Tuning a nanobody against a bacterial DUF3060 protein

The target is a bacterial DUF3060 domain-containing protein: MKNQIASLALLLSLGASGLLHAAPAGAGDTGEVVESDGNISIEGTNVERSFVGTGGQLQIVGSNNRITVTGPLTSVSVEGAGNIVQVDAVKRVEITGANTKVYYKSAPTKNGRPASSVTGIGSSVSKR

The starting binder is a nanobody of 122 residues: QVQLQESGGGLVQAGGSLRLSCTTSGFTSGILVMSWFRQAPGEEREFVGAIVLSRGRAYYADSVKGRFTISRDNAKNTFYLQMNSLKTEDTAVYYCAATARPPDSEEDEGYWGQGTQVTVSS

Backbone model:
């Protein structure tokens, strides 16, 4: 007695899942912008953009960027100087650099504030 | 004792160049971010630029981008601010400021130099 077709179907389902995760590579029209799997990555100078968050990570590297994200984020990471970032909900914020401000509306944490690490003079995380 | 000493300020004609130095001592755990600020008479202290040492990348305010450059010389424990194409509005006291984490702390601390005067005449 040979085994059923059910074993072959299981193998086919495993193979299909590994090939469909990549988002389009490359920057958007205003600097180096990559959106993939709910994550948003920006590398630029004087980028002014808005995005919709779906629970992923926001990463910004650069100078004098003005970024707004509506909807939830797990984390925000900003490196550089003179950036202004406005988000809705965020659990964790990390700033490295100077003169960079992150504003949030809410945090899904016990005390209602994101866990924050701020390295650099003139930088802050503030509720709006 | 942690110390920051600025030098290299002075009088310069508009369109000229000047290099400021910030010599550091006493930072046993190392500097995380070195920043430059300036303050003109009757104005608030203004951000000029910073270098993030873990990545070795410098970032600048829009008012000085393309004209000012931050660099370092690890052998001399010195950071530089190269100022080119100077304008009269660049006249200010310039401060270097370091962000570092003390060895037994989970918190970063800011340290300021005493400042050096830059005067740009027309």
């Amino acid at each position: 007695m040979k085994n059923q077709i059910a074993s072959l179907a299981l193998l086919l389902s495993l193979g299909a899942s590994g090939l469909l995760h990549a988002a389009p590579a490359g920057a958007g029209d205003t600097g180096e912008v990559v959106e993939s799997d709910g994550n948003i990555s920006i590398e630029g100078t004087n980028v002014e953009r808005s995005f919709v968050g779906t629970g992923g990570q926001l990463q910004i590297v650069g100078s004098n960027n003005r970024i707004t994200v509506t909807g939830p984020l797990t984390s925000v990471s900003v490196e550089g100087a003179g950036n202004i970032v406005q988000v809705d909900a965020v659990k964790r914020v990390e700033i490295t650099g100077a003169n960079t401000k992150v504003y949030y509306k809410s945090a899904p944490t016990k005390n209602g504030r994101p866990a924050s690490s701020v390295t650099g003079i003139g930088s802050s995380v503030s509720k709006r | 004792q942690v110390q920051l000493q600025e030098s290299g300020g002075g009088l310069v004609q508009a369109g000229g160049s000047l290099r400021l130095s910030c010599t550091t001592s006493g930072f046993t755990s190392g500097i995380l971010v070195m920043s430059w600020f300036r303050q003109a008479p009757g104005e608030e202290r203004e951000f000029v630029g910073a270098i993030v040492l873990s990545r070795g990348r410098a970032y600048y305010a829009d008012s000085v981008k393309g004209r000012f450059t931050i660099s370092r010389d690890n052998a001399k424990n010195t950071f530089y601010l190269q100022m080119n194409s100077l304008k009269t509005e660049d006249t200010a006291v310039y401060y270097c400021a370091a962000t570092a984490r003390p060895p037994d702390s989970e918190e970063d601390e800011g340290y300021w130099g005493q400042g050096t005067q830059v005067t740009v005449s027309s």

The site is a patch of strands and loops rich in small residues. With each chain numbered sequentially, not by an antibody scheme, the nanobody's CDR2 loop gathers around target Glu79, while CDR1 and CDR3 meet target Gly97, Thr119 and Gly120. The framework joins in too, with Phe37 and Trp112 against target Ile121.

All structures here are computed, as is every verdict on whether a change helps, hurts or leaves binding alone; nothing is measured. Each step makes one change to the current lead, the best nanobody so far.

1. Proline in place of Tyr59, in CDR2, makes predicted affinity fall sharply. The tyrosine lies across target Gly62, Glu79, Gly80 and Ala81 and hydrogen-bonds to Glu79, whereas the variant cannot be placed reliably. Proline has neither the broad ring nor the hydroxyl, and may also distort the backbone.

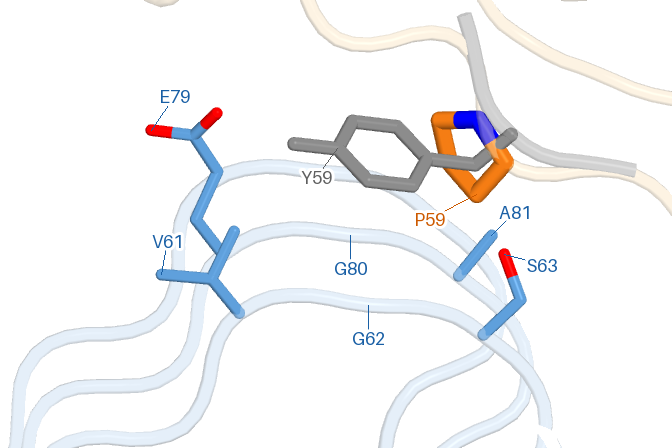
Proline (new, orange) in place of Tyr59 (old, gray), overlaid on the earlier pose, with target residues including Gly62, Glu79 and Ala81 in blue. The close-ups each come from a single predicted structure, whose polar contacts are dashed; a bond that most other predictions lack is treated as absent in the text.

2. With tryptophan in place of Ala97, at the base of CDR3, the design comes out far behind in the prediction. The alanine only grazes target Ile121, and no convincing complex emerges with tryptophan. Binder Phe37 and Trp112 already meet that isoleucine, probably leaving little room for another large ring.

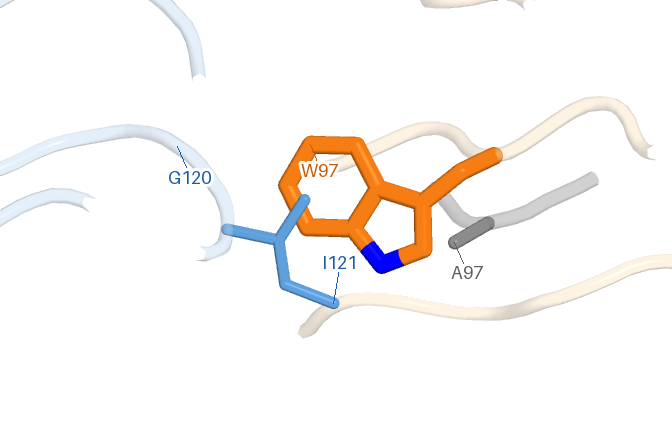
Tryptophan in place of Ala97, beside target Gly120 and Ile121.

3. Threonine in place of Val33, in CDR1, lowers predicted affinity. Valine rests against target Gly97; with threonine, the binding position becomes uncertain. The two side chains are similar in shape, so the likely cost is a hydroxyl where a nonpolar methyl fits better.

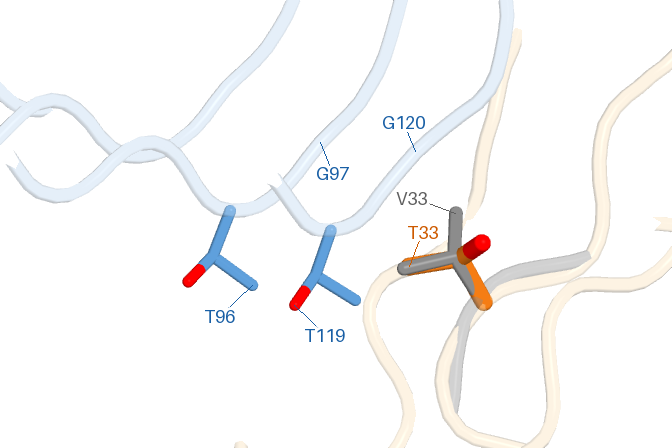
Threonine in place of Val33, overlaid on the earlier pose near target Gly97 and Thr119.

4. Serine in place of Thr99, in CDR3, leaves predicted affinity about level. Either residue touches target Gly120, and binder Val33 picks up a contact with that glycine. Threonine's extra methyl seems dispensable in this setting, but the change is not kept.

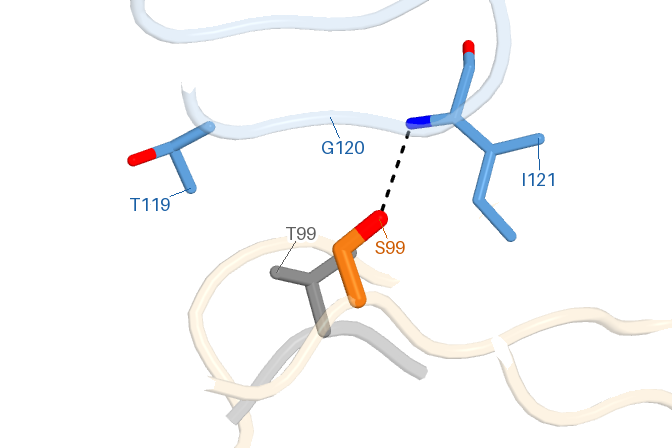
Serine in place of Thr99, with target Thr119, Gly120 and Ile121.

5. Arginine in place of Tyr59 brings a large decrease in predicted affinity. Although arginine could in principle pair with target Glu79, the variant finds no dependable fit. A flexible, charged chain seems a poor substitute for a flat ring lying over target Gly62 and Gly80.

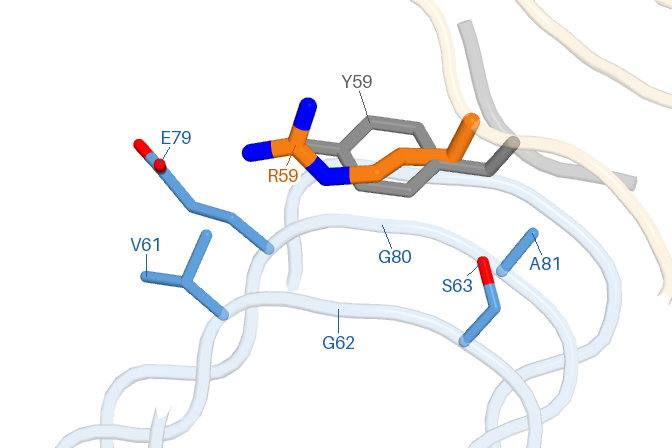
Arginine in place of Tyr59, near target Gly62, Glu79 and Gly80.

6. Histidine in place of Tyr59 comes out behind in the prediction. Its placement is also unresolved, though the loss is smaller than with proline or arginine. An aromatic ring may preserve some packing, while being too short to reproduce tyrosine's hydrogen bond to target Glu79.

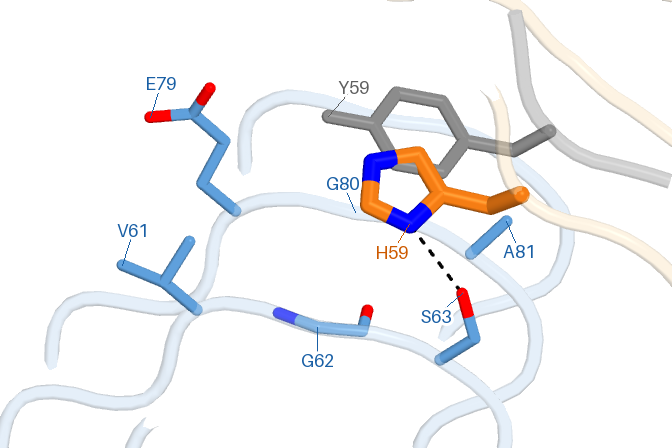
Histidine in place of Tyr59, near target Gly62, Glu79 and Ala81.

7. With histidine in place of Val52, in CDR2, predicted affinity falls steeply. Valine nestles against target Glu79 and Thr96, and the variant has no clear seat on the target. A larger, more polar ring plausibly crowds this spot.

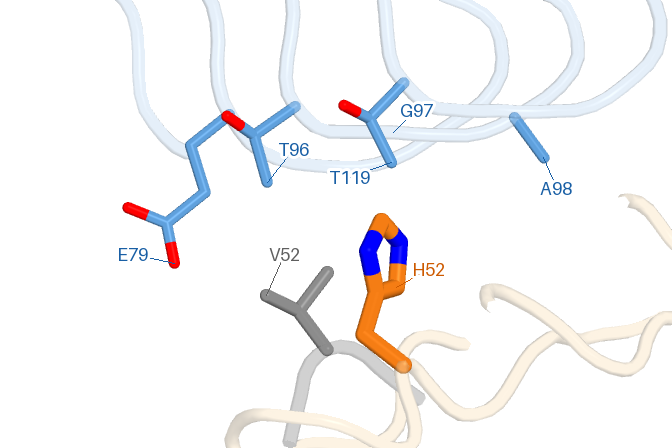
Histidine in place of Val52, with target Glu79, Thr96 and Gly97.

8. Alanine in place of Val52 lands far behind in the prediction. The modelled complex is too uncertain to read, but alanine probably cannot fill the space against target Glu79 and Thr96. Together with step 7, this suggests a need for a nonpolar group of about valine's size.

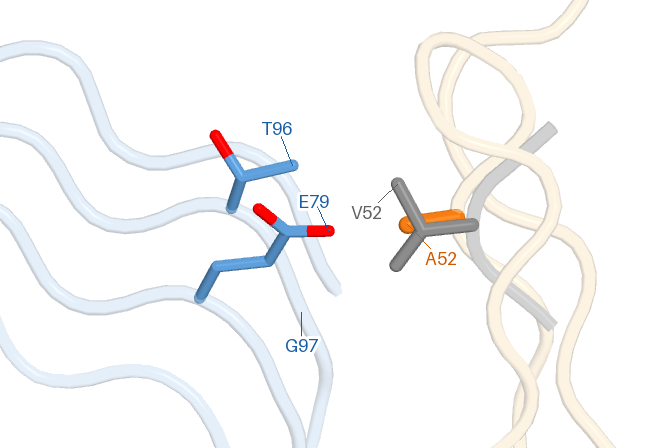
Alanine in place of Val52, with target Glu79, Thr96 and Gly97.

9. Asparagine in place of Arg55, in CDR2, makes little difference to predicted affinity. Arginine's packing and salt bridge with target Glu79 give way to a hydrogen bond, while binder Arg57 forms its own bridge to that glutamate. The neighbour may be compensating. The starting design remains the current lead.

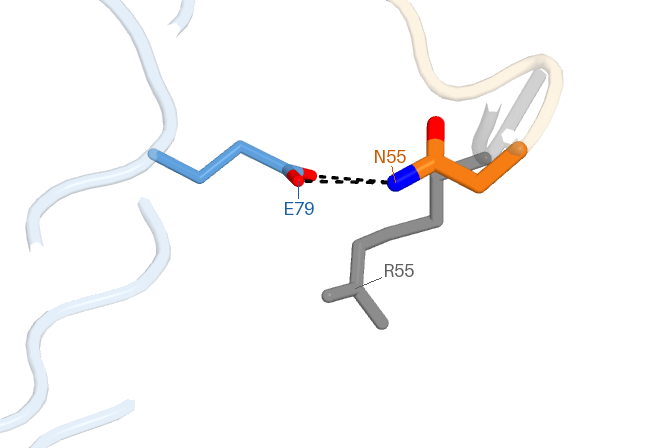
Asparagine in place of Arg55, next to target Glu79.

10. With aspartate in place of Ser105, in CDR3, predicted affinity rises. Serine has no consistent partner, and aspartate only brushes target Ser116, Ser117 and Val118. However, the nanobody shifts: its Glu106 gains a backbone-to-backbone hydrogen bond with target Val125, and its Val33 reaches target Thr119 and Gly120, while its Asp108 stops leaning on Thr119. The benefit may come from this rearrangement more than from the aspartate's own contacts. This becomes the current lead.

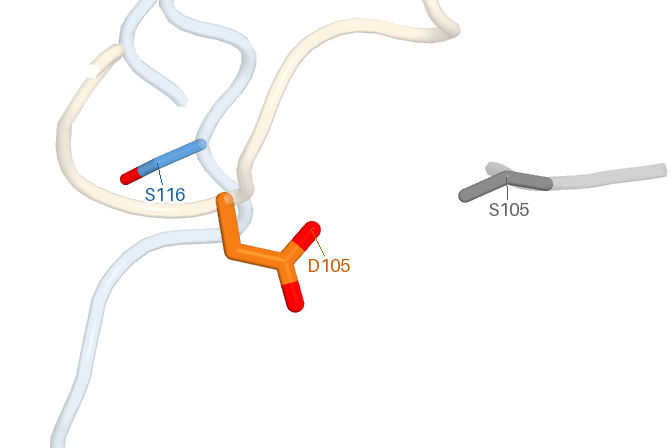
Aspartate in place of Ser105 near target Ser116, with the old binder overlaid on the new pose.

11. Leucine in place of Asp108, in CDR3, decreases predicted affinity. In the current lead, the aspartate sits against target Gly120 and hydrogen-bonds to its backbone. Leucine's side chain cannot make that bond, which may be why the variant lacks a well-defined position.

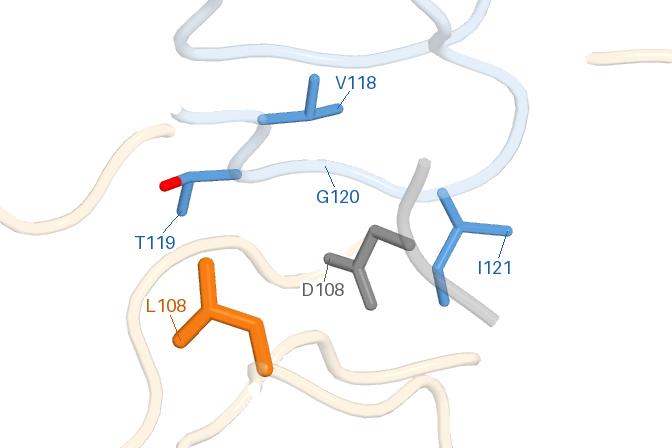
Leucine in place of Asp108, overlaid on the earlier pose beside target Val118 to Ile121.

12. Glycine in place of Asp104, in CDR3, comes out ahead in the prediction. Both residues make a backbone-to-backbone hydrogen bond with target Val118, and binder Val33 loses its contact with target Gly120, so the contacts do not explain the gain. Glycine might ease the loop's turn or reduce repulsion in a very acidic stretch. The change joins Asp105 in the current lead.

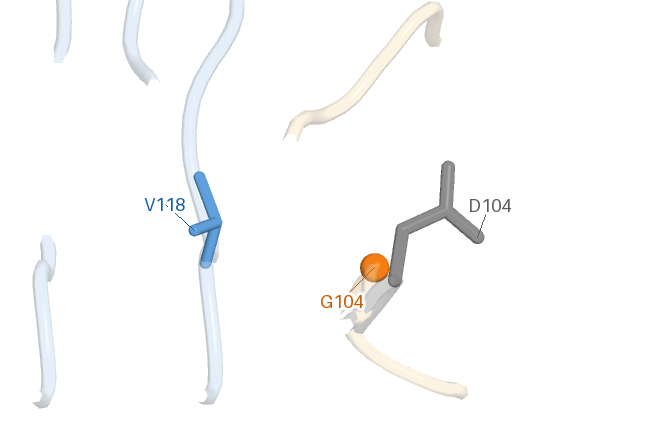
Glycine in place of Asp104, alongside target Val118.

13. Lysine in place of Val33 sends predicted affinity down sharply. Valine now sits against target Thr119, and the lysine variant yields no trustworthy arrangement. As with threonine, polarity seems unwelcome here, and extra length and charge probably add to the cost.

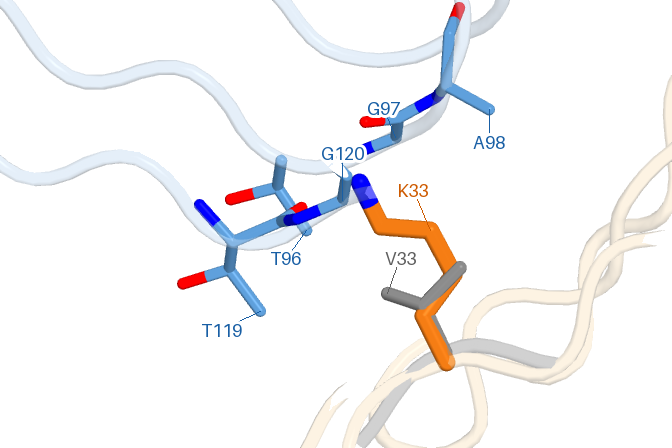
Lysine in place of Val33, overlaid on the earlier pose near target Thr96, Gly97 and Thr119.

14. With aspartate in place of Glu106, in CDR3, predicted affinity falls a long way. Glutamate makes a salt bridge with target Arg113 and a backbone bond with target Val125; aspartate holds neither. Binder Gly104 and Asp108 also lose target Val118, and binder Glu107 leaves target Ser124, although new contacts form with target Thr45 and Thr119. Shortening one side chain by a single carbon appears to unseat much of the loop.

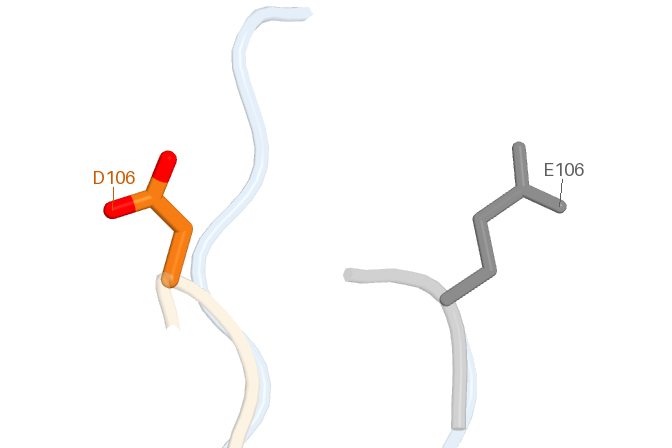
Aspartate in place of Glu106, with no target residue near enough to draw.

15. Serine in place of Thr99, now alongside Gly104 and Asp105, increases predicted affinity. Both side chains touch target Thr119, but serine adds a hydrogen bond to the backbone of target Gly120. The same change is neutral in step 4, so the shifted pose may be what brings this bond within reach. Ser99 is carried forward.

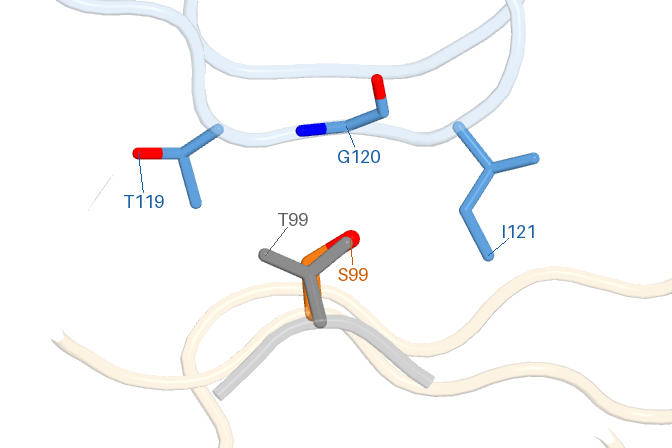
Serine in place of Thr99, beside target Thr119, Gly120 and Ile121.

16. Glycine in place of Pro103, in CDR3, comes out behind in the prediction. Either residue only skims the target around Val118 and Thr119. Binder Asp105 gains a backbone hydrogen bond to target Ser116, but binder Ser99 loses its bond to target Gly120. Proline's stiffness may help hold the loop in shape.

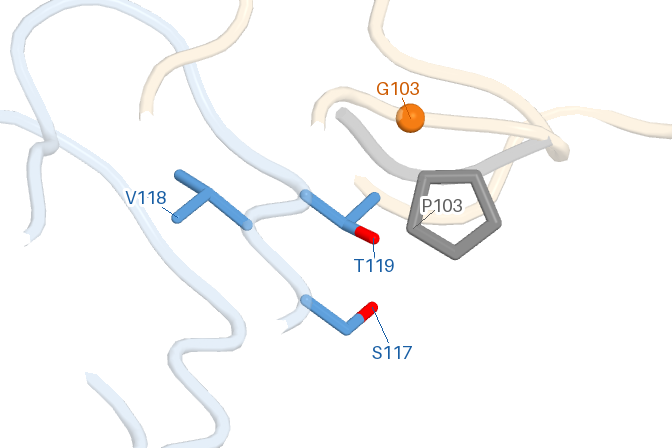
Glycine in place of Pro103, near target Ser117, Val118 and Thr119.

17. With alanine in place of Leu32, in CDR1, predicted affinity holds roughly steady. Leucine's packing against target Thr119 fades to a light touch, while binder Asp105 gains a backbone-to-backbone bond with target Ser117. The two effects may cancel, or the leucine may contribute little. The change is not adopted.

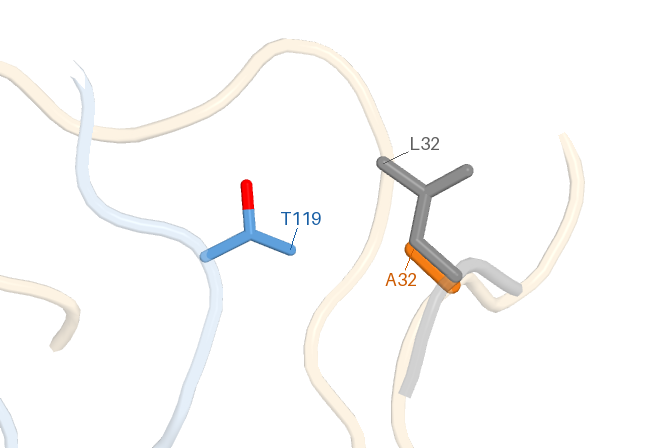
Alanine in place of Leu32, next to target Thr119.

The best design carries serine in place of Thr99, glycine in place of Asp104 and aspartate in place of Ser105. It comes out far ahead of the start in the prediction, with a confidently modelled interface.

Its sequence is: QVQLQESGGGLVQAGGSLRLSCTTSGFTSGILVMSWFRQAPGEEREFVGAIVLSRGRAYYADSVKGRFTISRDNAKNTFYLQMNSLKTEDTAVYYCAASARPPGDEEDEGYWGQGTQVTVSS

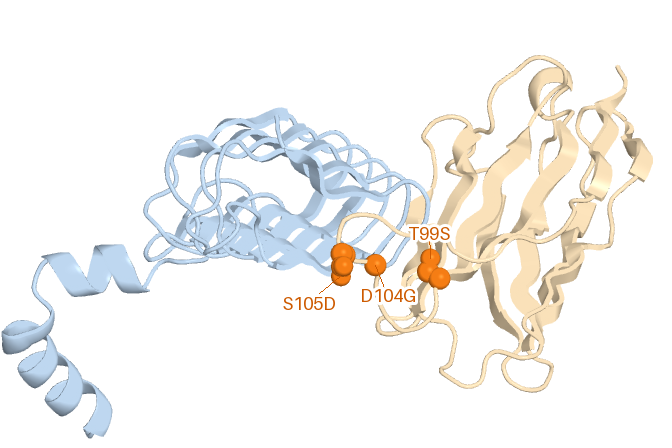
The final complex, with the target pale blue, the binder pale orange and side chains that differ from the start as orange spheres.

For this target, the predictions favor a binder that fits closely over small surface residues. That means tyrosine at binder position 59, covering target Gly62 and Gly80 and bonding to Glu79, and compact, nonpolar valines at binder positions 33 and 52. Around target Ile121, they favor a small residue at binder position 97, beside the untested aromatics Phe37 and Trp112.

In CDR3, they favor a loop that pairs its backbone with target Val118 and Val125. Binder Gly104 and Glu106 make those bonds, with the glutamate long enough to reach target Arg113, while Pro103 and Asp105 seem to help indirectly. Short polar side chains on binder Ser99 and Asp108 bond to the backbone of target Gly120.

The binder tolerates alanine at 32 and asparagine at 55. The predictions argue against replacing its Tyr59, adding polarity at 33, resizing 52, putting a bulky ring at 97, loosening 103, shortening 106 or making 108 hydrophobic.